Student: The target is an HTH arsR-type domain-containing protein from Micromonosporaceae.

Target sequence: MAGQTFLEADSVAAAALLGAIASPVRWRLLAFLADGATRCVCELQPVAAVPTGLLSYHLRVLREAGLVRATRRGTRVYYTIVADLPEQLHRALPAPGYACADPSVDEAVTR

Starting minibinder: SDFEKLFEELVEALEEMGIDTKDIKKNFKEAKKYAKENFSPKKVKILEKLLERVFKKALAILKKRLKAKKKKNG

In silico complex, binder last:
């Protein structure tokens, strides 16, 4: 009966993935990240247009579904798309050009 | 297009598993409208490629479930 145990985990994973993209807020975040850029949380706030706590929830959902990854650089957290692009752009990305002045937003997201 | 067909297949598969997809369908429609109205055509195309990969991954997971279900029934 390995198929039923396997099936339960697979259906939960598929529902979670589809649920992660079934939010206008999370779609806006994904659309903003879709070009492969690495962006700090402060750049994501105006795109999401929600309070910081709710932003951290949305980013967690995307991260746990495997759609984005977070990279900590000092006190700041940066997000990028996990999806395989034809070119891997992470090595060609400049240092983040946007300085977040609000480290509390980064702390809320990392929690 | 291809990502829209994949989305429809995914929704149908989830409904067969008893998952409520009403919010998923509504939110996908709203998100697509937003992207069309607010992003350049190039950015929309990049997003469509991303969604296509996401939907293919999810569909592959669900096809295993659907294949197992069909095998049990017949």
């Amino acid at each position: 009966m390995a198929g039923q145990t396997f099936l339960e985990a697979d259906s939960v994973a598929a529902a979670a993935l589809l649920g992660a993209i079934a939010s206008p807020v999370r779609w806006r975040l994904l659309a903003f990240l879709a070009d492969g850029a690495t962006r700090c949380v402060c750049e994501l706030q105006p795109v999401a247009a929600v309070p910081t706590g709710l932003l951290s929830y949305h980013l967690r959902v995307l991260r746990e579904a495997g759609l984005v990854r977070a990279t900590r650089r000092g006190t700041r957290v940066y997000y990028t798309i996990v999806a395989d692009l034809p070119e891997q752009l992470h090595r060609a990305l400049p240092a983040p050009g946007y300085a977040c002045a609000d480290p509390s937003v980064d702390e809320a997201v990392t929690r | 297009s291809d990502f829209e067909k994949l989305f429809e297949e995914l929704v149908e598969a989830l409904e067969e598993m008893g998952i409520d997809t009403k919010d998923i369908k509504k939110n996908f429609k709203e998100a697509k409208k937003y992207a069309k109205e607010n992003f350049s055509p190039k950015k929309v195309k990049i997003l469509e490629k991303l969604l296509e990969r996401v939907f293919k991954k999810a569909l592959a997971i669900l096809k295993k479930r659907l294949k197992a279900k069909k095998k049990k029934n017949g």

Tutor: However plausible they seem, the structures and binding effects here are all predictions, not measurements.

Student: If the binder takes p.Leu10Glu, p.Ala31Asp and p.Leu47Arg, are they worth keeping?

Tutor: No, predicted binding declines. In the starting design, our first reference, binder Leu10 touches target Leu18, while binder Ala31 and Leu47 meet the patch around target Trp27. The variant has no reliable placement, plausibly because burying charges against nonpolar surface is costly.

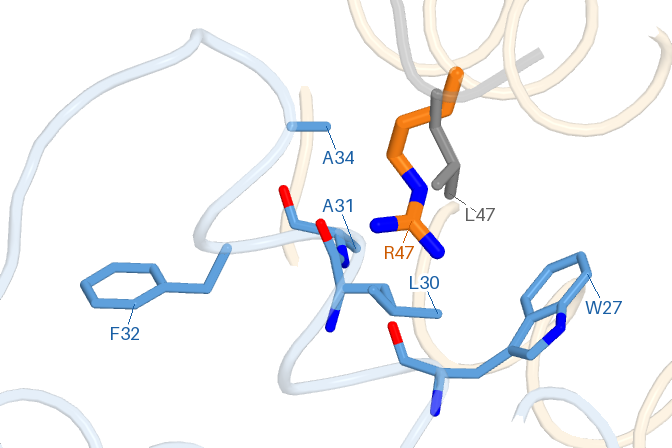
Binder p.Leu47Arg laid onto the earlier pose near target Trp27, Leu30 and Ala31, with the old side chain gray, the new orange and target residues blue. Only one of the repeated predictions is pictured each time, with dashes for its possible hydrogen bonds; the text follows the consensus of the predictions, so the two can differ.

Student: Are p.Ile24Lys and p.Leu62Ile together enhancing, neutral or detrimental?

Tutor: Strongly enhancing, by prediction, and this becomes the reference. In binder helix 2, Lys24 keeps target Leu18 and trades Ala22 for Ala15 and Gly19; lysine's long stem can pack while its charge stays solvated. In helix 3, Ile62 adds target Asp10 to Ala14. Binder Phe3 and Val11 also gain contacts, but neither change can be credited alone.

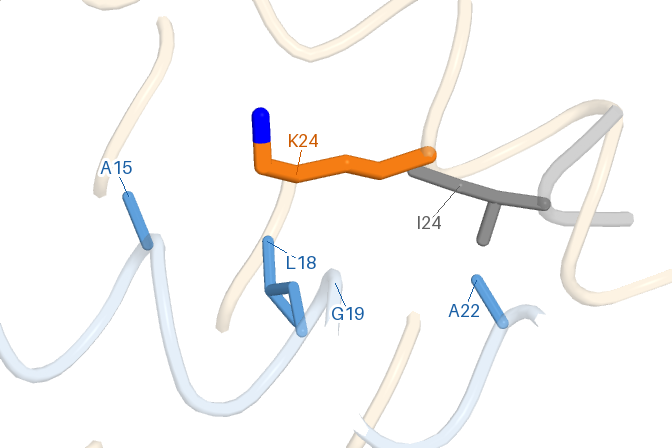
Binder p.Ile24Lys beside target Ala15, Leu18, Gly19 and Ala22.

Student: Does the variant with p.Leu10Ala, p.Tyr34Trp and p.Phe55Met lose or gain affinity against the reference?

Tutor: It loses a great deal of predicted affinity. Binder Trp34 lacks tyrosine's hydrogen bond to target Arg28, and Met55 gives up target Leu17. Binder Ala10 still reaches target Leu18, though with less surface. Thinner packing and the missing bond may both matter.

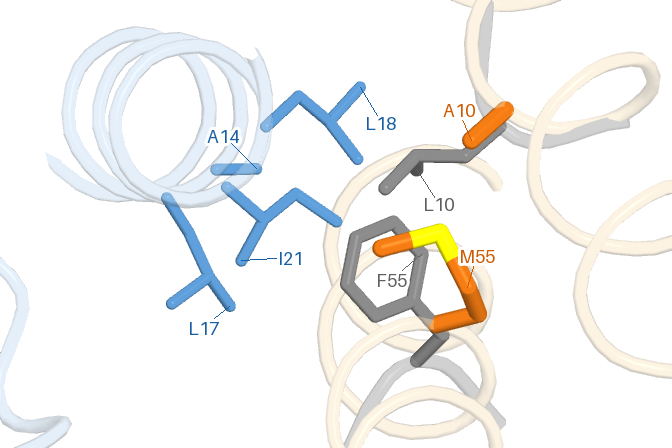
Binder p.Phe55Met and p.Leu10Ala with target Ala14, Leu17, Leu18 and Ile21.

Student: Consider p.Phe7Met, p.Ala35Arg and p.Leu47Glu. Do they raise, lower or preserve binding?

Tutor: They sharply lower predicted binding, and no dependable pose emerges. In the reference, binder Phe7 covers target Leu18 and Ile21, while binder Ala35 and Leu47 rest against target Trp27. Charge beside that ring is again a likely problem.

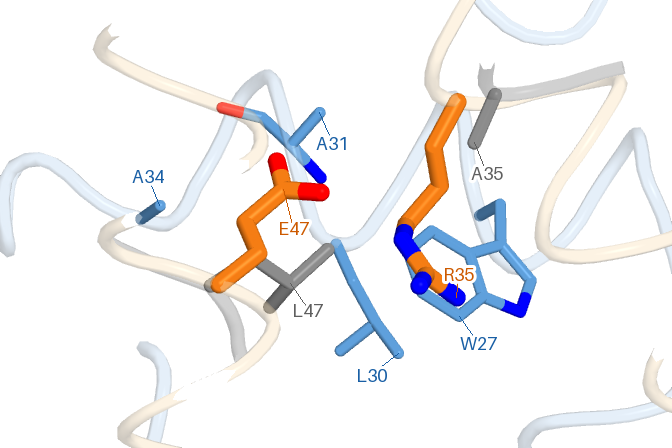
Binder p.Leu47Glu and p.Ala35Arg laid onto the earlier pose near target Trp27, Leu30 and Ala31.

Student: Would p.Val54His, p.Ile61Lys and p.Ile62Leu be worth adopting?

Tutor: Yes, predicted binding improves, and these helix 3 changes enter the reference. Binder His54 retains target Leu17 and Leu67 and swaps Ala83 for Val82, whose backbone it hydrogen-bonds. Histidine may suit this spot by offering both packing and polarity. Binder Lys61 stays against the oppositely charged target Asp10, and the restored Leu62 adds target Ser11.

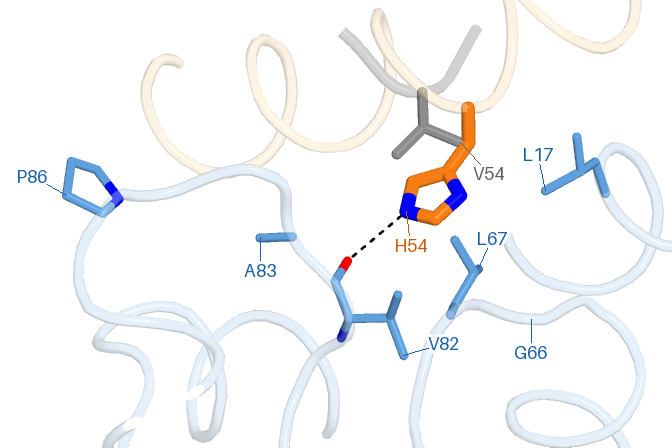
Binder p.Val54His among target Leu17, Leu67, Val82 and Ala83.

Student: Classify p.Ala31Thr with p.Lys57Arg: enhancing, neutral or detrimental?

Tutor: Neutral in the prediction, so the reference stands. Binder Thr31 adds contact with target Ala22 and a hydrogen bond to the target Ser23 backbone, but Arg57 loses lysine's salt bridge to target Asp84. These may cancel, or each may matter little.

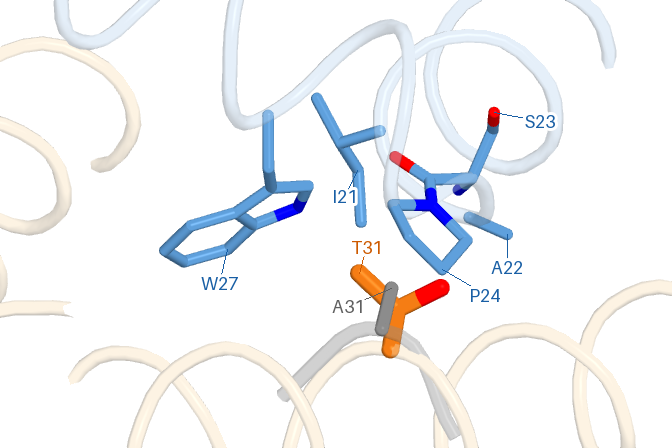
Binder p.Ala31Thr near target Ala22, Ser23, Pro24 and Trp27.

Student: Is affinity lost or gained with p.Leu10Val, p.Arg53Phe and p.Leu62Phe?

Tutor: Predicted affinity is lost. The shorter binder Val10 keeps target Leu18 but misses Ala14. Binder Phe53 only grazes target Asp84, an acid probably better matched by the arginine that lay against it. Binder Phe62 keeps leucine's partners.

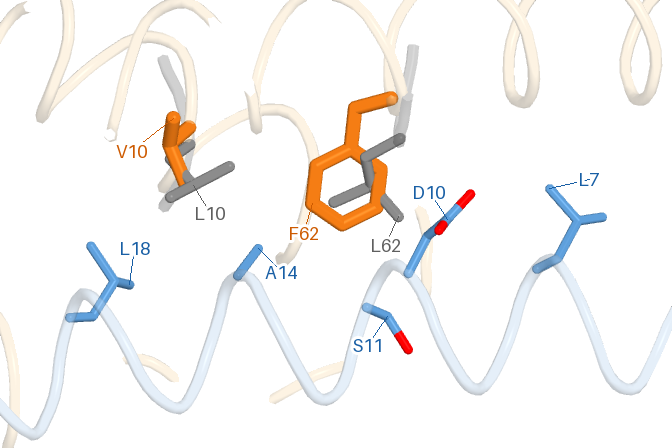
Binder p.Leu62Phe and p.Leu10Val with target Asp10, Ser11, Ala14 and Leu18.

Student: Consider p.Ala31Thr, p.Lys56Arg and p.Lys57Arg. Is binding raised, lowered or preserved?

Tutor: Preserved, as modelled, and the reference is unchanged. Binder Thr31 again bonds to the target Ser23 backbone, while Arg57 merely brushes target Asp84. Binder position 56 has no lasting target contact with either side chain.

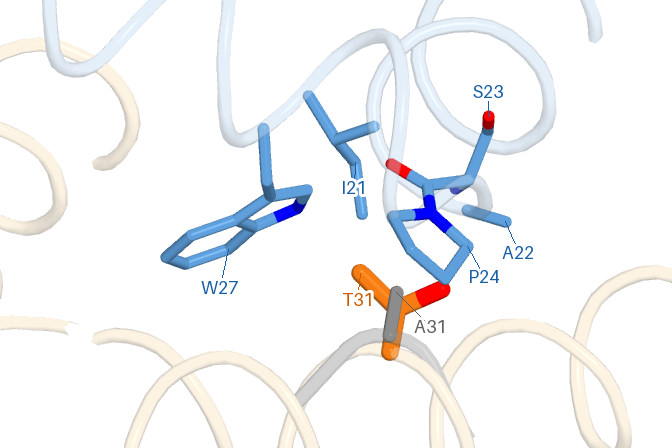
Binder p.Ala31Thr beside target Ser23, Pro24 and Trp27.

Student: Would p.Ile19Val, p.Tyr34Met and p.Ile46Pro be worth keeping?

Tutor: No, computed binding declines. Binder Met34 keeps target Pro24 but loses both packing and hydrogen bonding with target Arg28. Binder Pro46 loses a faint touch on target Ala34 and might disturb helix 3. Binder loop position 19 skims target Ser11 either way.

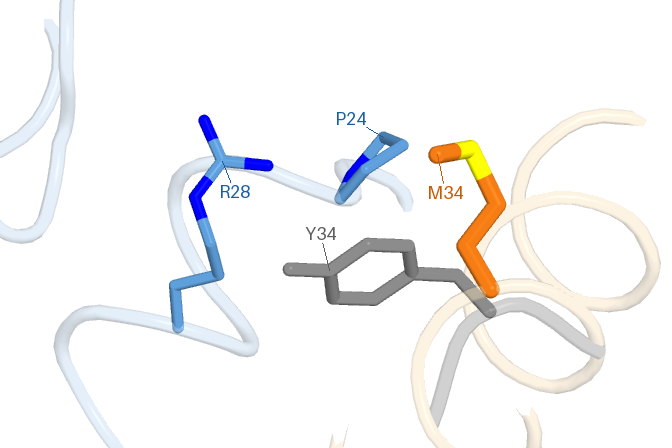
Binder p.Tyr34Met with target Pro24 and Arg28.

Student: How would you classify p.Leu10Ala, p.Asn27Gln and p.Phe39Val?

Tutor: Strongly detrimental to predicted affinity. In the binder's loop, Phe39 spans target Trp27, Arg28 and Ala31; valine reaches only the last. Binder Ala10 loses target Ala14 and scarcely meets Leu18, while binder Gln27 keeps target Ala22. Shrinking two nonpolar side chains probably leaves too little packing.

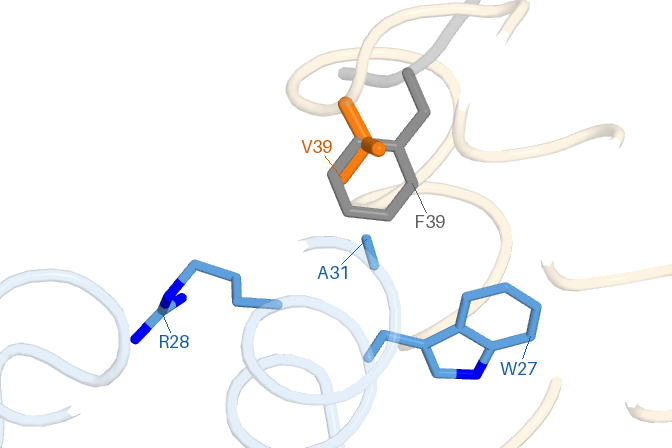
Binder p.Phe39Val with target Trp27, Arg28 and Ala31.

Student: Does the variant with p.Val11Ile and p.Phe28Leu lose or gain affinity?

Tutor: It loses heavily in the prediction. Binder Ile11 still meets target Leu18, and Leu28 keeps target Ile21 while adding Trp27. Elsewhere, binder Phe7 leaves target Ile21 and Lys61 leaves target Asp10, but the contacts don't readily explain so large a drop.

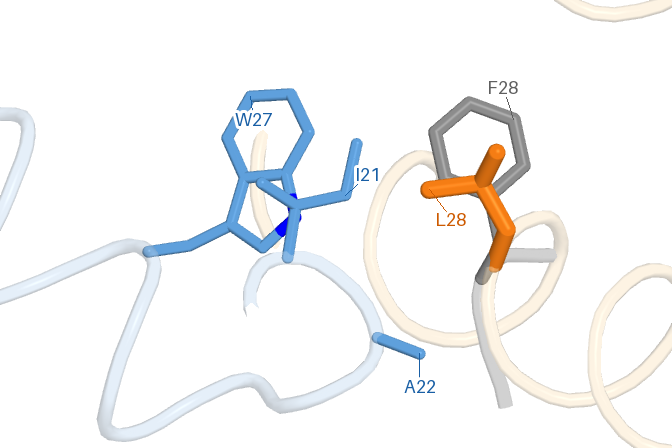
Binder p.Phe28Leu near target Ile21, Ala22 and Trp27.

Student: Take p.Ala35Ile with p.Lys61Phe. Do they raise, lower or preserve binding?

Tutor: They lower expected binding. Binder Ile35 remains on target Trp27, but binder Ala31 loses that ring, which suggests crowding. Binder Phe61 hardly reaches target Asp10 and cannot complement its charge as lysine can.

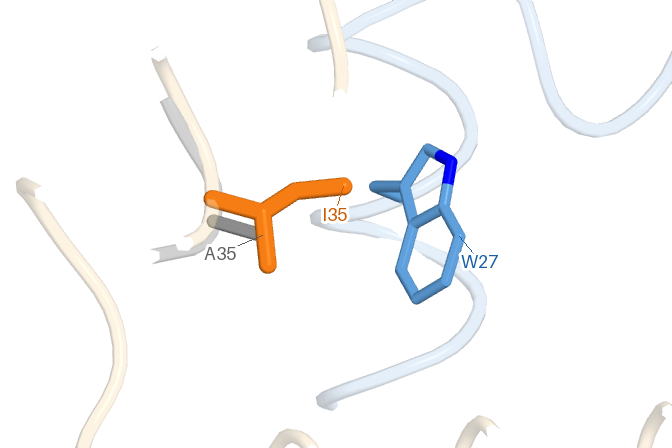
Binder p.Ala35Ile beside target Trp27.

Student: If p.Leu10Ala, p.Ala31Thr and p.His54Leu are made, should they stay?

Tutor: No, predicted binding falls steeply. Binder Leu54 keeps only target Leu67, losing Leu17 and the Val82 backbone bond, and binder Ala10 again has little hold on target Leu18. Binder Thr31 makes its bond to target Ser23, apparently without compensating.

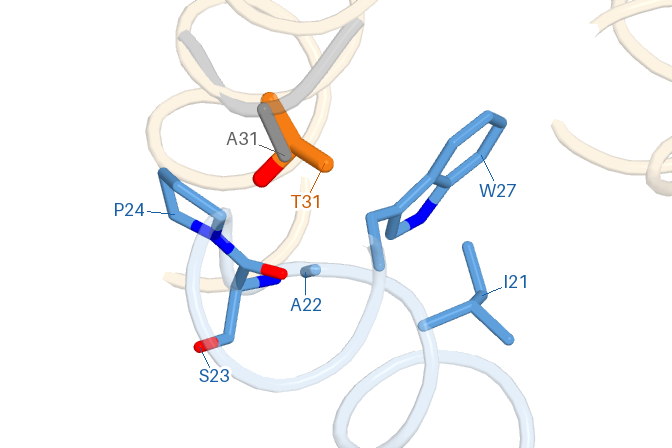
Binder p.Ala31Thr with target Ala22, Ser23, Pro24 and Trp27.

Student: Classify p.Ala31Thr, p.Phe39Val and p.Phe55Leu: enhancing, neutral or detrimental?

Tutor: Neutral, as computed, so they aren't carried forward. Binder Val39 retains only glancing contacts, Leu55 loses target Leu18, and Thr31 bonds to target Ser23. The contacts don't clearly explain this tolerance, which cautions against blaming valine 39 alone for the earlier loss.

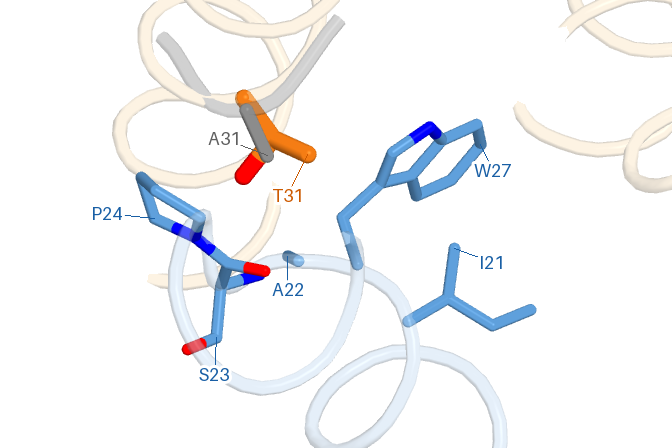
Binder p.Ala31Thr near target Ala22, Ser23 and Trp27.

Student: With p.Leu14Gln, p.Leu50Ile and p.His54Asn, is affinity lost or gained?

Tutor: Lost, the prediction says. In binder helix 1, Gln14 hydrogen-bonds to target Ser11 but abandons Ala15 and Leu18. Binder Asn54 loses target Val82, and Ile50 keeps target Ile81 without Ala83. The new polar bonds seem not to repay these losses.

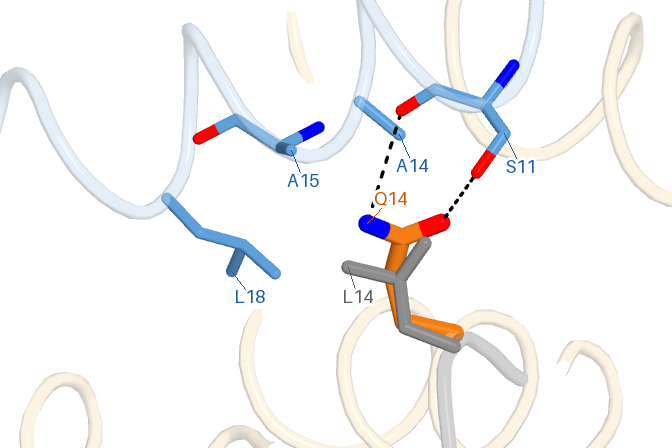
Binder p.Leu14Gln with target Ser11, Ala14, Ala15 and Leu18.

Student: Consider p.Phe28Met, p.Leu50Val and p.Leu62Phe. What happens to binding?

Tutor: Modelled binding is much lower. All three positions keep their partners, and binder Met28 adds target Trp27, though binder Leu10 loses target Ala14. The contacts leave the size unexplained, but both variants that remove the ring at binder position 28 fare very poorly.

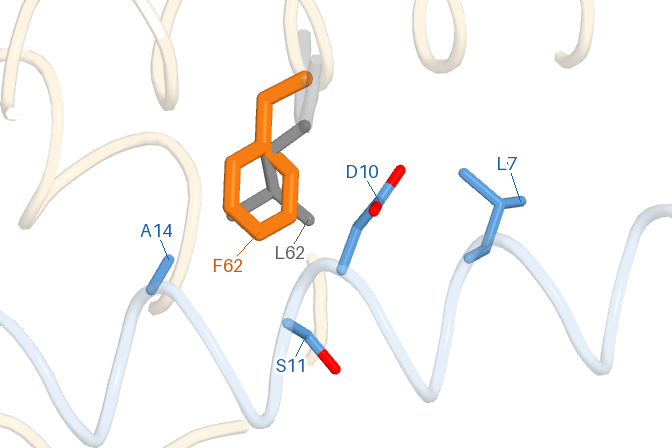
Binder p.Leu62Phe near target Leu7, Asp10, Ser11 and Ala14.

Student: Would p.Ile19Val, p.Leu50Ile and p.Lys57Arg be worth keeping?

Tutor: Yes, predicted binding improves, making this the reference. Binder Ile50 keeps target Ile81 and Ala83, and Val19 skims target Ser11 and Ala15. Binder Arg57 exchanges the target Asp84 salt bridge for light contact with Leu85 and Pro86. Binder Arg65 gains a salt bridge to target Glu8, which may help, but no change is isolated.

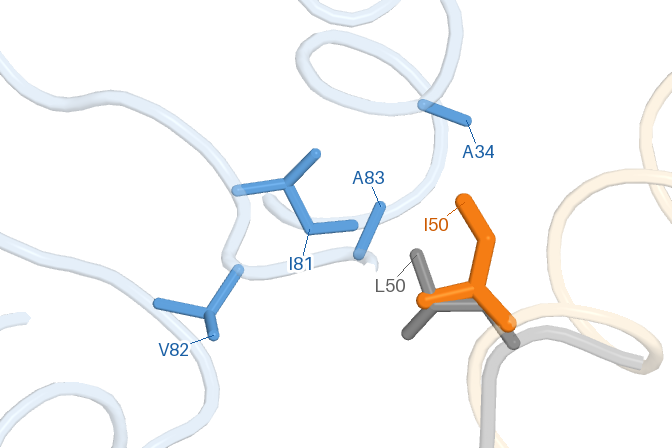
Binder p.Leu50Ile with target Ala34, Ile81, Val82 and Ala83.

Student: Are p.Leu10Ser and p.Arg57Lys enhancing, neutral or detrimental?

Tutor: Detrimental to predicted affinity, although binder Lys57 recovers the salt bridge to target Asp84. Small, polar binder Ser10 loses target Ala14 and only brushes Leu18. Every variant replacing binder Leu10 does worse, suggesting that its nonpolar bulk matters.

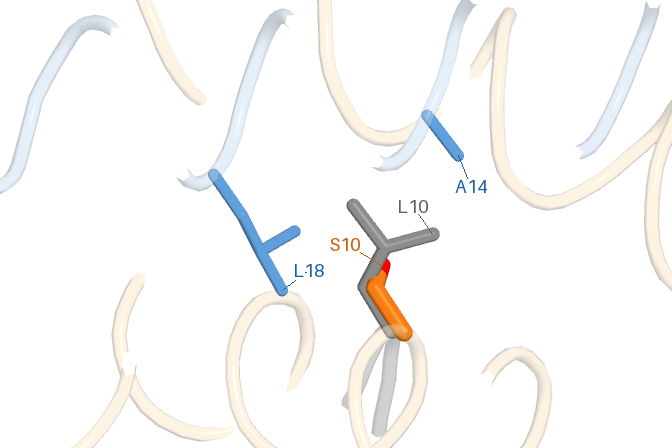
Binder p.Leu10Ser beside target Ala14 and Leu18.

Student: Does the variant with p.Phe28Tyr, p.Leu47Phe and p.His54Phe lose or gain affinity?

Tutor: It loses predicted affinity. Binder Phe54 keeps histidine's neighbours, but its side chain cannot hydrogen-bond to target Val82. Binder Phe47 loses target Ala31, while Tyr28 stays on target Ile21. The missing bond is a plausible contributor, since every His54 replacement lacks it and comes with a decline.

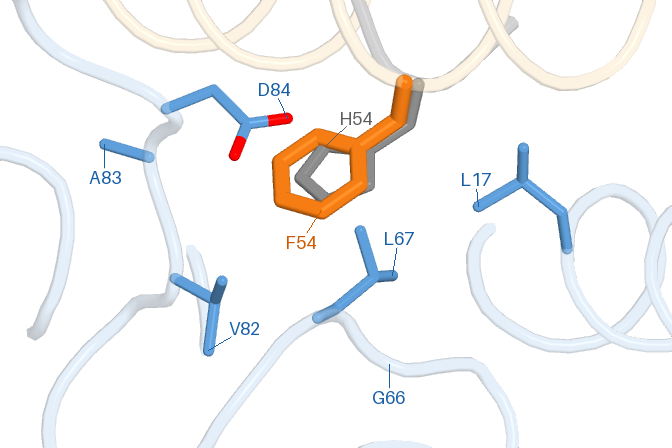
Binder p.His54Phe among target Leu17, Leu67 and Val82.

Student: Which design is best overall?

Tutor: The one carrying p.Ile19Val, p.Ile24Lys, p.Leu50Ile, p.Val54His, p.Lys57Arg and p.Ile61Lys. It is predicted to bind far better than the start, with a confidently modelled interface.

Its sequence: SDFEKLFEELVEALEEMGVDTKDKKKNFKEAKKYAKENFSPKKVKILEKILERHFKRALAKLKKRLKAKKKKNG

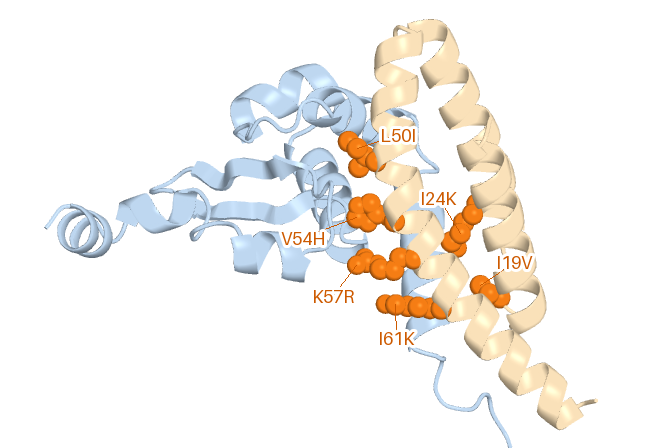
The whole final complex, with the target pale blue, the binder pale orange and side chains that differ from the start as orange spheres.

Student: What does this target want from a binder?

Tutor: The predictions favor broad nonpolar coverage. Binder Phe7, Leu10, Leu14, Phe28 and Phe55 cover the target surface formed by Ala14, Leu17, Leu18 and Ile21, with the long binder Lys24 alongside. Around target Trp27, they favor leucine at binder position 47, alanine at 35, and alanine or threonine at 31.

They also favor well-placed polar partners: binder His54 for the target Val82 backbone, Tyr34 for target Arg28, and Lys61 and Arg65 near the target's acidic Glu8 and Asp10.

They disfavor charges at binder positions 10, 31, 35 and 47, shrinking Leu10, making Leu14 polar, removing the Phe28 ring, and giving up the hydrogen bonds at 34 and 54. Because the changes come in groups, each preference is an inference.